# Mutating an antibody Fv against ribonuclease VapC

The target is VapC from Actinomycetota, a ribonuclease of the kind found in bacterial toxin–antitoxin systems. Its site is mostly helical, with many acidic side chains set among arginines and leucines.

Target sequence: MIVVGASVLVPALVDDGGSGALARERLLASDVHVPALADVEVLSAVRRAVLAGRLPAQRGAEALEDWSELTVERYPHLPLLPRAWQLRESVSAYDAQYVALAELLGVPLVTADARLSRAPGLRCAVDLLS

Starting Fv: VH: QVQLQESGPGLVKPSETLSLTCTVSGFDAKNKIVHWVRQAPGKGLEWLGVILPGSETNYNTPFTSRLTISVDTSKNQFSLKLSSVTAADTAVYYCARPHTLFEYHWGQGTLVTVSS VL: EIVLTQSPDFQSVTPKEKVTITCRASQSVGYSLHWYQQKPDQSPKLLIKHASTLESGIPSRFSGSGSGTDFTLTINSLEAEDAATYYCQQNYGDLITFGQGTKLEIK

A model of the two together, with the target as the first chain:
């Protein structure tokens, strides 16, 4: 079981290169858990890539369909708020949902964001994908 | 288990409309992406087009005036219509999900012969 | 339209030999290049995705390499069951295209 950050999810869905290959391999090796927010983060990142001309619209639609078909356990945000609030000086509110979930489940947080891997005060293992 | 199965008339007369269905199981066709690909006897694979969420379609350039791809979510079926057929449209027709990042799925194909 | 040109069109090969098939794209497709195997009267079977990632269940004698415009499929010790037609396919743009195919036969 792992909690996976958007910095891994997005390359797994849209990056055909080495970062994408590494991310996909990691996702397939474990049961994936995310806050429900991950759906919006994936949508937002795919939308930005398409509007910027970095991703064709058809590829964007395929990425979102792949996300919807991936077996992922989703968690509501409200139970995570007290711990996410405690983290307000260390990580963003968005990252705090992933951190709080990983802490609650007692599992690693997998991220490609090195800044998150160095954040103080986390109570979960952080597995930096690189 | 995800499956796609093509069905169609087998034989179509020249100038008529070729109509095929692709029945899917193991997933709900609503807002799903399906491609159509064909292969003339002894020839290579030819992509015809795709249906996207919201019933948006994108067709290969030679087929834009003759091709219609649609979905009937109540029947869990995708459909292809190719109008004004000639002998050049004789092929095995596939409905497929030819690329997904984690799985792919192709139907078994159905042969359509255009002949008088 | 992105044209994919395979080489060779046809090759007769001896079992246990190394086989190399190339695919050249008319413009860069990054890593959005995939390889299929098709045996007579069968649907195409995905072998390699994203230029070099082996599909689950595919023997390790198959490998892919390349990026941009030049791609290679390698069969490192040909087995008799590998006699088939091989296609490259790109999905870099909104219009999917296939290479013309490479037919491998066993001597």
């Amino acid at each position: 079981m792992i909690v996976v950050g958007a910095s891994v999810l997005v390359p797994a869905l849209v990056d055909d290169g080495g970062s994408g290959a590494l991310a996909r391999e990691r996702l397939l090796a474990s049961d994936v858990h995310v806050p429900a927010l991950a759906d919006v983060e994936v949508l937002s990142a795919v939308r930005r890539a398409v509007l910027a001309g970095r991703l064709p619209a058809q590829r964007g639609a395929e990425a979102l369909e792949d996300w919807s078909e991936l077996t992922v356990e989703r968690y509501p945000h409200l139970p995570l708020l007290p711990r996410a609030w405690q983290l307000r000086e260390s990580v963003s509110a968005y990252d705090a949902q992933y951190v709080a979930l990983a802490e609650l489940l007692g599992v690693p947080l997998v991220t490609a964001d090195a800044r998150l891997s160095r954040a103080p005060g986390l109570r979960c293992a952080v597995d930096l994908l690189s | 288990q995800v499956q796609l199965q093509e069905s169609g008339p087998g034989l179509v007369k020249p100038s008529e409309t070729l109509s095929l269905t692709c029945t899917v199981s193991g997933f709900d066709a609503k807002n799903k992406i399906v491609h159509w690909v064909r292969q003339a006897p002894g020839k290579g694979l030819e992509w015809l087009g795709v249906i996207l969420p919201g019933s948006e379609t994108n067709y290969n350039t030679p087929f834009t005036s003759r091709l219609t791809i649609s979905v009937d979510t109540s029947k869990n079926q995708f459909s292809l219509k190719l109008s004004s057929v000639t002998a050049a449209d004789t092929a095995v027709y596939y409905c497929a999900r030819p690329h997904t990042l984690f799985e792919y799925h192709w139907g078994q194909g159905t042969l359509v012969t255009v002949s008088s | 339209e992105i044209v994919l040109t395979q080489s060779p069109d046809f090759q007769s090969v001896t079992p246990k030999e190394k086989v190399t098939i190339t695919c050249r794209a008319s413009q860069s497709v990054g890593y959005s290049l995939h390889w299929y195997q098709q045996k007579p009267d069968q649907s195409p079977k995905l072998l390699i995705k994203h230029a070099s990632t082996l599909e689950s269940g595919i023997p390790s004698r198959f490998s892919g390499s390349g990026s941009g415009t030049d791609f290679t499929l390698t069969i490192n010790s040909l087995e008799a069951e590998d006699a088939a037609t091989y296609y490259c396919q790109q999905n870099y743009g909104d219009l999917i295209t296939f290479g013309q195919g490479t037919k491998l036969e066993i001597k």

The prefixes H: and L: mark the antibody's heavy and light chains, and unprefixed residues belong to the target. Numbering is sequential along each chain. All structures and binding outcomes here are computer predictions, not measurements.

At the start, CDR-H3 lies against L13, R24, L28 and the stretch from E65 to L70. CDR-L1 meets the loop at D16 and G17, while CDR-H2 and CDR-L3 contact Q58.

## 1. L:S32R and L:G93A

L:S32 in CDR-L1 hydrogen-bonds to D16 and R59, and L:G93 in CDR-L3 grazes P56. Mutating both has a strongly negative predicted effect relative to the start. No reliable complex emerges. Arginine may be too bulky and too positive beside R59, though neither mutation is isolated.

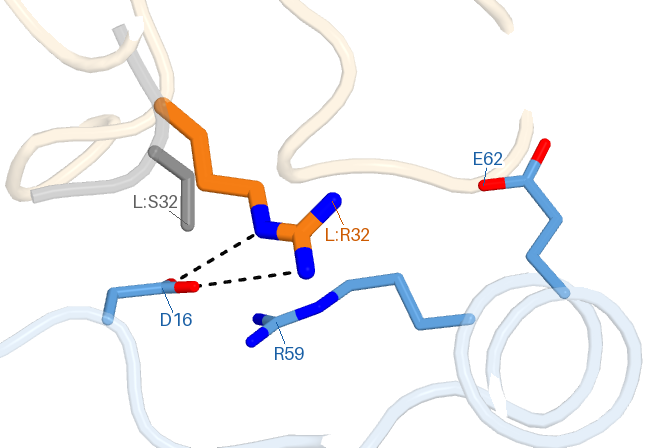
L:S32R near D16, R59 and E62, with the old side chain gray, the new one orange and target residues blue. Throughout, dashed lines are the polar contacts of just the one model drawn; some don't hold up in repeat predictions, and the text doesn't count them.

## 2. L:G93T

Threonine replaces the glycine that brushes P56. This design is predicted to bind more tightly and becomes the running best. L:T93 still hardly reaches P56, but H:H99 gains a hydrogen bond to D66 and L:N91 settles against R59. The benefit may be indirect, with threonine restricting a flexible loop.

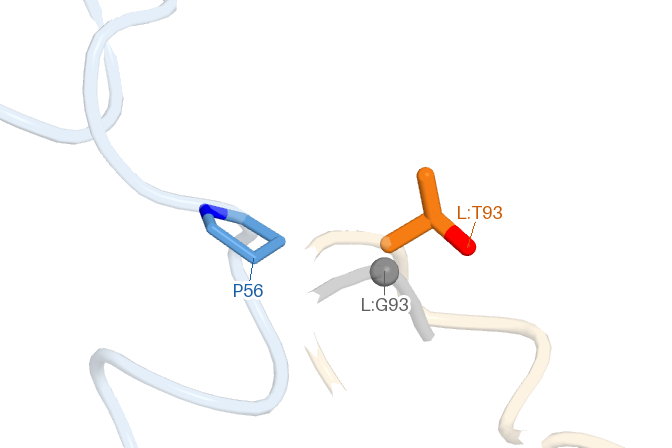
L:G93T beside P56.

## 3. H:H99R and H:F102T

In CDR-H3, H:H99 hydrogen-bonds to D66, while H:F102 rests on L28, D66 and L70. The double mutant is predicted to bind far more weakly than the running best. Its placement is uncertain, so contacts cannot explain the result. Acidic surroundings alone do not guarantee that an arginine will fit.

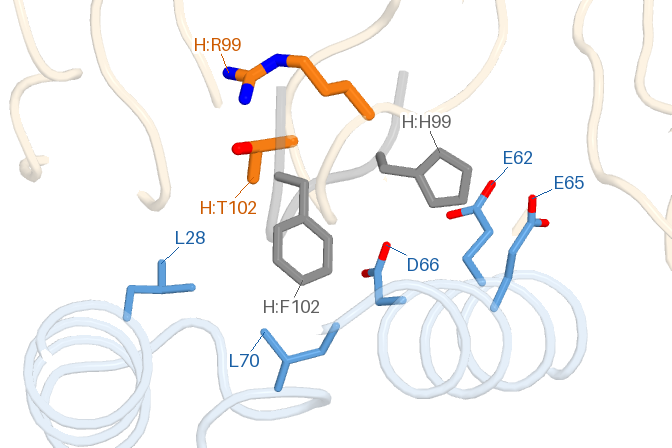
H:H99R and H:F102T overlaid on the earlier design's pose, with L28, E62, E65, D66 and L70.

## 4. L:S32E

The serine bridging D16 and R59 becomes glutamate. The mutation is predicted to be severely damaging. L:E32 forms a salt bridge with R59 but brings negative charge close to D16, and the hydrogen bonds from H:H99 to D66 and L:H50 to R24 disappear. Repulsion and added bulk probably outweigh the new pairing.

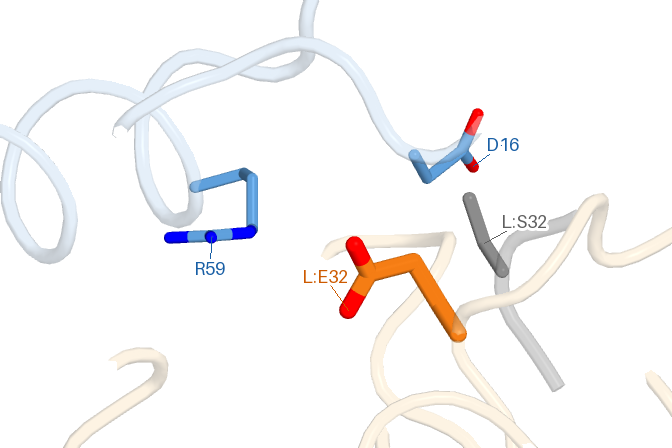
L:S32E with D16 and R59.

## 5. H:F102N

Asparagine replaces the ring lying against L28, D66 and L70. Predicted binding is about the same, and the running best stands. H:N102 hydrogen-bonds to the side chain and backbone of D66, and H:H99 gains a bond to E65. Polar contacts seem to compensate for the lost packing.

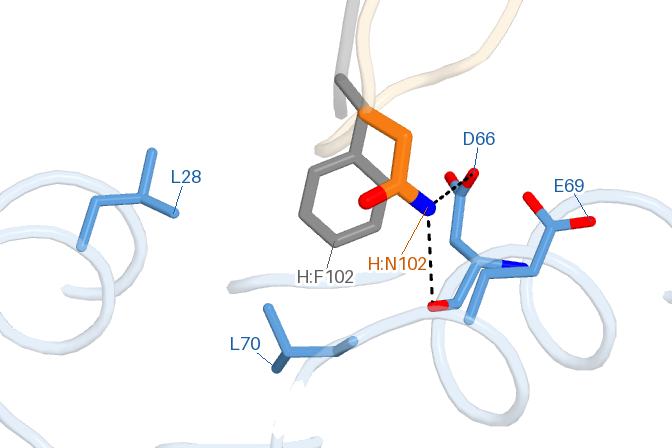
H:F102N among L28, D66, E69 and L70.

## 6. H:R97S

H:R97 in CDR-H3 forms salt bridges with E65 and E69. Shortening it to serine is predicted to be tolerated, without improving on the running best. Serine scarcely reaches E65, and L:H50 loses its hydrogen bond to R24. However, H:K32 now pairs with E65 and E69, plausibly standing in for the arginine.

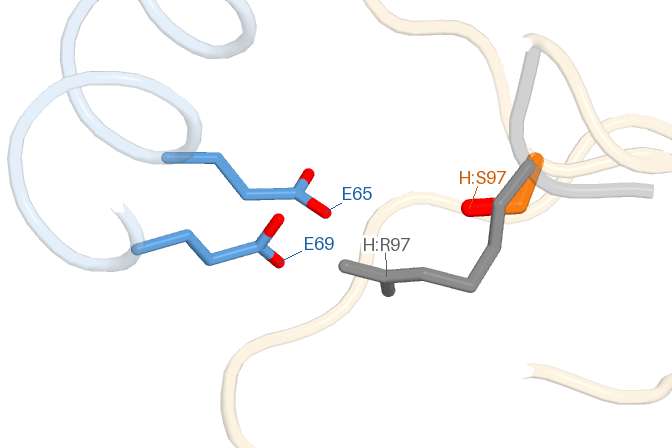
H:R97S with E65 and E69.

## 7. L:S32Q

Glutamine takes the place of the serine bonded to D16 and R59. The predicted effect is negative. L:Q32 leans on the same residues without hydrogen-bonding to them. Because glutamine is uncharged, this suggests that length matters here, with charge adding to glutamate's larger penalty.

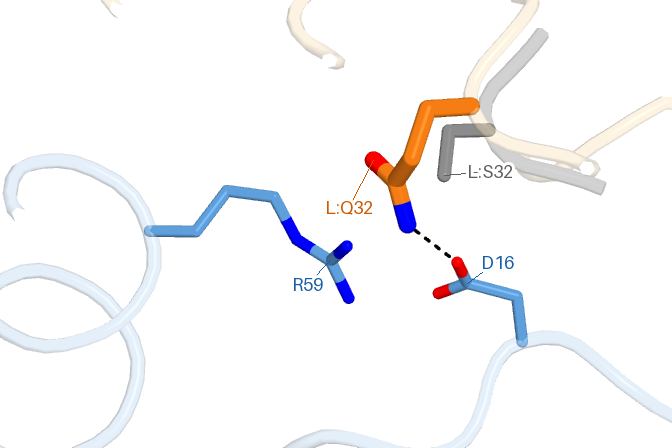
L:S32Q beside D16 and R59.

## 8. H:H99K and L:Y92N

H:H99 contacts and hydrogen-bonds to D66, whereas L:Y92 in CDR-L3 only skims P56. Together these mutations are predicted to be highly damaging. The complex cannot be modelled with confidence. As in design 3, a long cation replaces the histidine, which casts suspicion on that change, although a second mutation accompanies it each time.

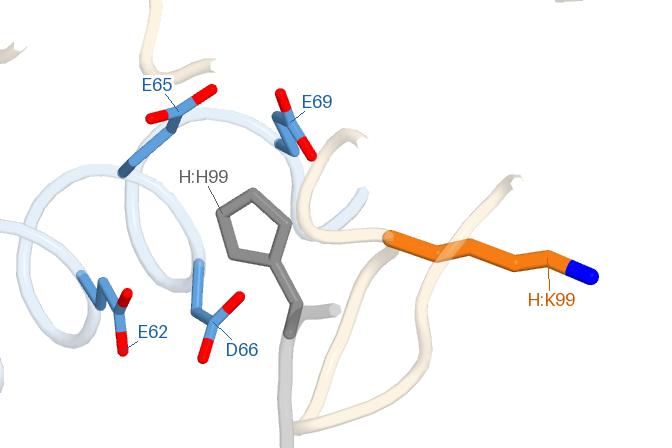
H:H99K superimposed on the earlier design's pose, near E62, E65, D66 and E69.

## 9. L:Y31S

L:Y31 in CDR-L1 covers D16 and G17. With serine there, the predicted effect is neutral, and the running best is unchanged. L:S31 keeps contact with D16 but not G17, so the tyrosine ring appears dispensable.

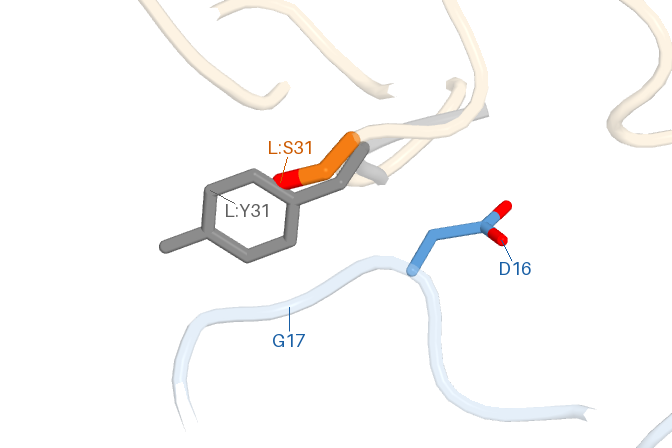
L:Y31S at D16 and G17.

## 10. L:Y31F and L:N91D

L:Y31 lies over D16 and G17, and L:N91 in CDR-L3 rests against R59. The pair of mutations is predicted to be advantageous and joins L:G93T in the running best. Phenylalanine preserves the loop contacts. L:D91 adds a salt bridge to R59, although it sits near the like charges of D16 and E62. The bridge is a tempting explanation, but this comparison cannot apportion credit.

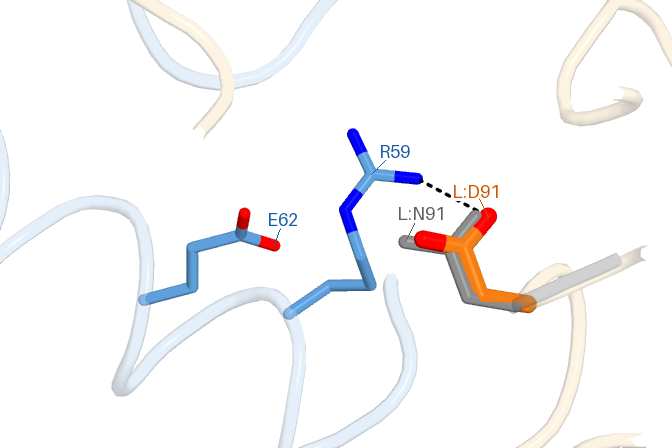
L:N91D with R59 and E62.

## 11. H:P98F

H:P98 in CDR-H3 makes only glancing contact with E62. The predicted effect of phenylalanine is positive, and the mutation is carried into the running best. The new ring also scarcely meets E62, so direct contacts do not explain the gain. Removing proline's backbone constraint may let the loop sit more comfortably.

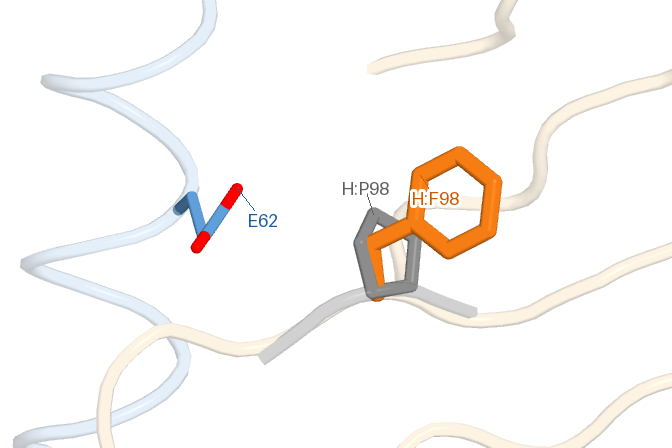
H:P98F near E62.

## 12. H:F102D and L:F31N

H:F102 now lies against D66, E69 and L70, and L:F31 against D16 and G17. Replacing both rings gives a design predicted to bind much more weakly. L:N31 retains its contacts, but H:D102 has no stable partner. H:T100 loses its hydrogen bonds to R59 and E62, while H:H35 gains one to E62. Repulsion between aspartate and the acidic surface is a likely cause, though it is not isolated.

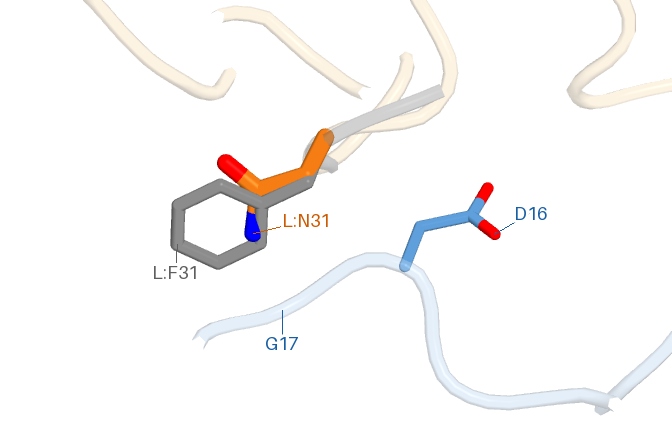
L:F31N beside D16 and G17.

## 13. H:L101D and L:D94M

H:L101 in CDR-H3 nestles among A12, L13, R24, D66 and L70, and its backbone bonds to D66. L:D94 in CDR-L3 hydrogen-bonds to the backbone of A57 and Q58. The predicted effect of changing both is strongly negative. No dependable binding arrangement is found. Placing charge in a partly hydrophobic pocket could be responsible, as could removing the aspartate's hydrogen bonds.

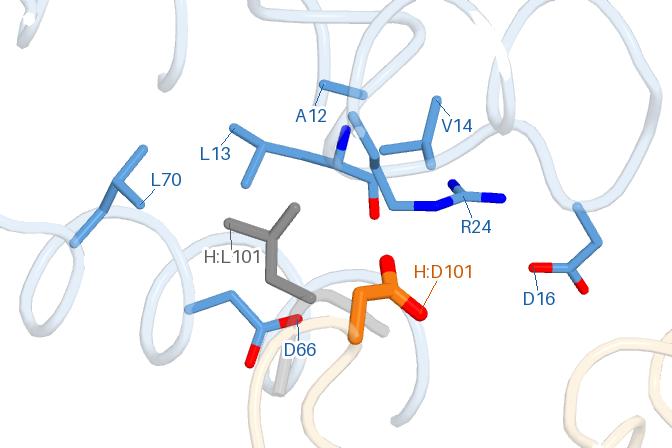
H:L101D placed on the earlier design's pose, among A12, L13, V14, D16, R24, D66 and L70.

## 14. L:D91N

L:D91, paired with R59 and close to D16 and E62, reverts to asparagine. The reversal is predicted to be tolerated, with little change, and the running best keeps aspartate. L:N91 only brushes D16, P56 and R59. Losing attraction and repulsion together may roughly cancel. This hints that L:Y31F contributes to the gain in design 10, although the background now includes H:P98F.

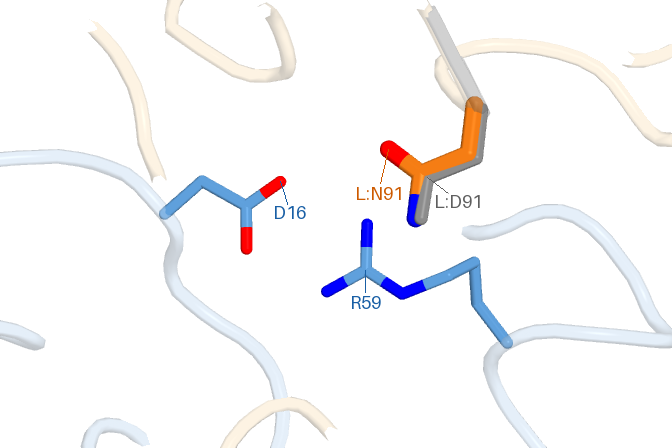
L:D91N with D16 and R59.

## 15. H:K32R

H:K32 in CDR-H1 leans on E65. Arginine leaves predicted binding essentially unchanged and is not carried forward. It keeps that contact and adds a salt bridge to E69, which may be worth little because H:R97 already pairs with this glutamate.

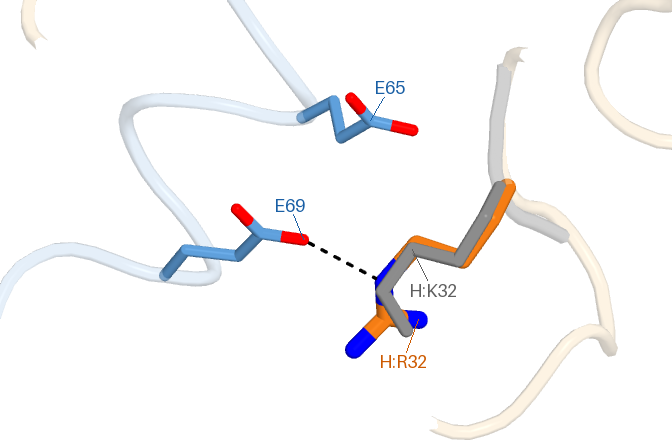
H:K32R near E65 and E69.

## 16. L:Y92F

This mutation removes the hydroxyl from a tyrosine that grazes P56. The predicted effect is neutral, so the running best stays. L:F92 remains peripheral, while H:H99 gains packing against D66 and H:N58 loses packing against Q58. The hydroxyl seems to contribute little.

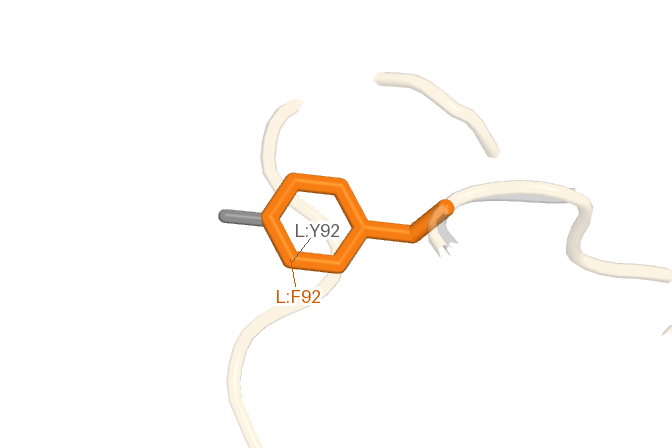
L:Y92F, with no target residue near enough to draw.

## 17. L:F31R and L:S32H

In the running best, L:F31 covers D16 and G17, and L:S32 hydrogen-bonds to D16. The double mutant is predicted to bind more weakly. L:R31 hydrogen-bonds to D16 and L:H32 to R59, yet H:L52 and H:N58 lose their packing against Q58, and H:T100 its bond to R59. Extra bulk at L:32 may shift the Fv, consistent with the other replacements there, but the arginine could also contribute.

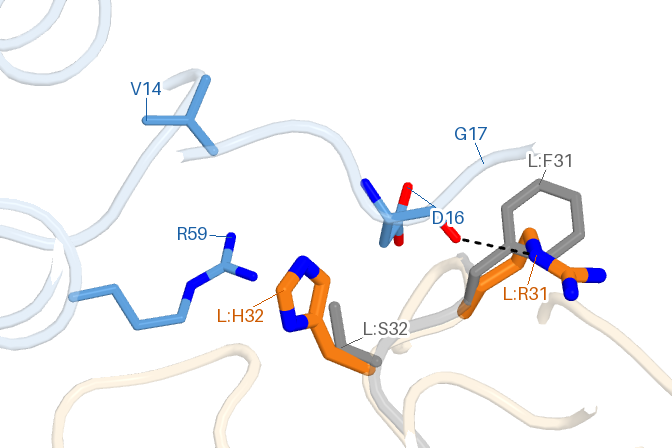
L:F31R and L:S32H with V14, D16, G17 and R59.

## The best design and what the target wants

Design 11 is the best overall. It carries L:G93T, L:Y31F, L:N91D and H:P98F, and is predicted to bind far more tightly than the start, with a confidently modelled interface.

Final Fv: VH: QVQLQESGPGLVKPSETLSLTCTVSGFDAKNKIVHWVRQAPGKGLEWLGVILPGSETNYNTPFTSRLTISVDTSKNQFSLKLSSVTAADTAVYYCARFHTLFEYHWGQGTLVTVSS VL: EIVLTQSPDFQSVTPKEKVTITCRASQSVGFSLHWYQQKPDQSPKLLIKHASTLESGIPSRFSGSGSGTDFTLTINSLEAEDAATYYCQQDYTDLITFGQGTKLEIK

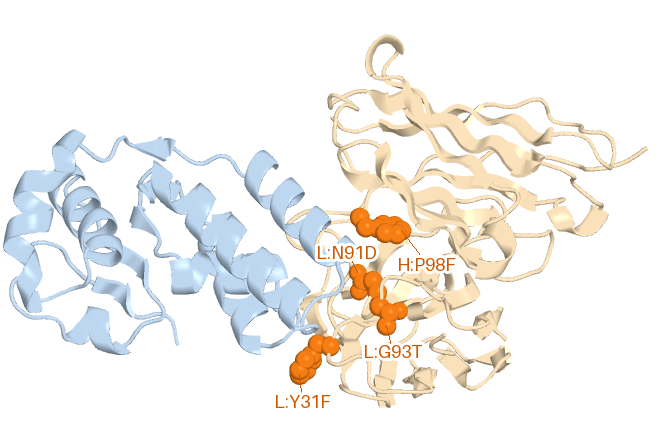
The final complex, with the target pale blue, the binder pale orange and side chains that differ from the start as orange spheres.

The predictions favor an interface centred on CDR-H3. Hydrophobic H:L101 sits by L13 and L70, H:T100 hydrogen-bonds to R59, E62 and D66, and H:H99 bonds to D66. Around them, H:I33 rests on A61, E62 and E65, while CDR-H2 and L:D94 hold Q58. The case for keeping these residues rests on modelled contacts and, for some, double mutants.

Single mutations favor a small hydrogen-bonding serine at L:32, threonine over glycine at L:93, and phenylalanine over proline at H:98, although the last two hardly touch the target. Other positions offer latitude. H:102 accepts phenylalanine or asparagine, L:31 an aromatic ring or serine, and L:91 aspartate or asparagine. A positive partner for E65 and E69 can apparently come from either H:97 or H:32.

The predictions argue against larger side chains at L:32, especially glutamate. With less certainty, they also disfavor acids at H:101 or H:102, long cations at H:99 and loss of the aspartate at L:94. On this closely spaced mixture of charges, an added salt bridge does not by itself ensure tighter predicted binding.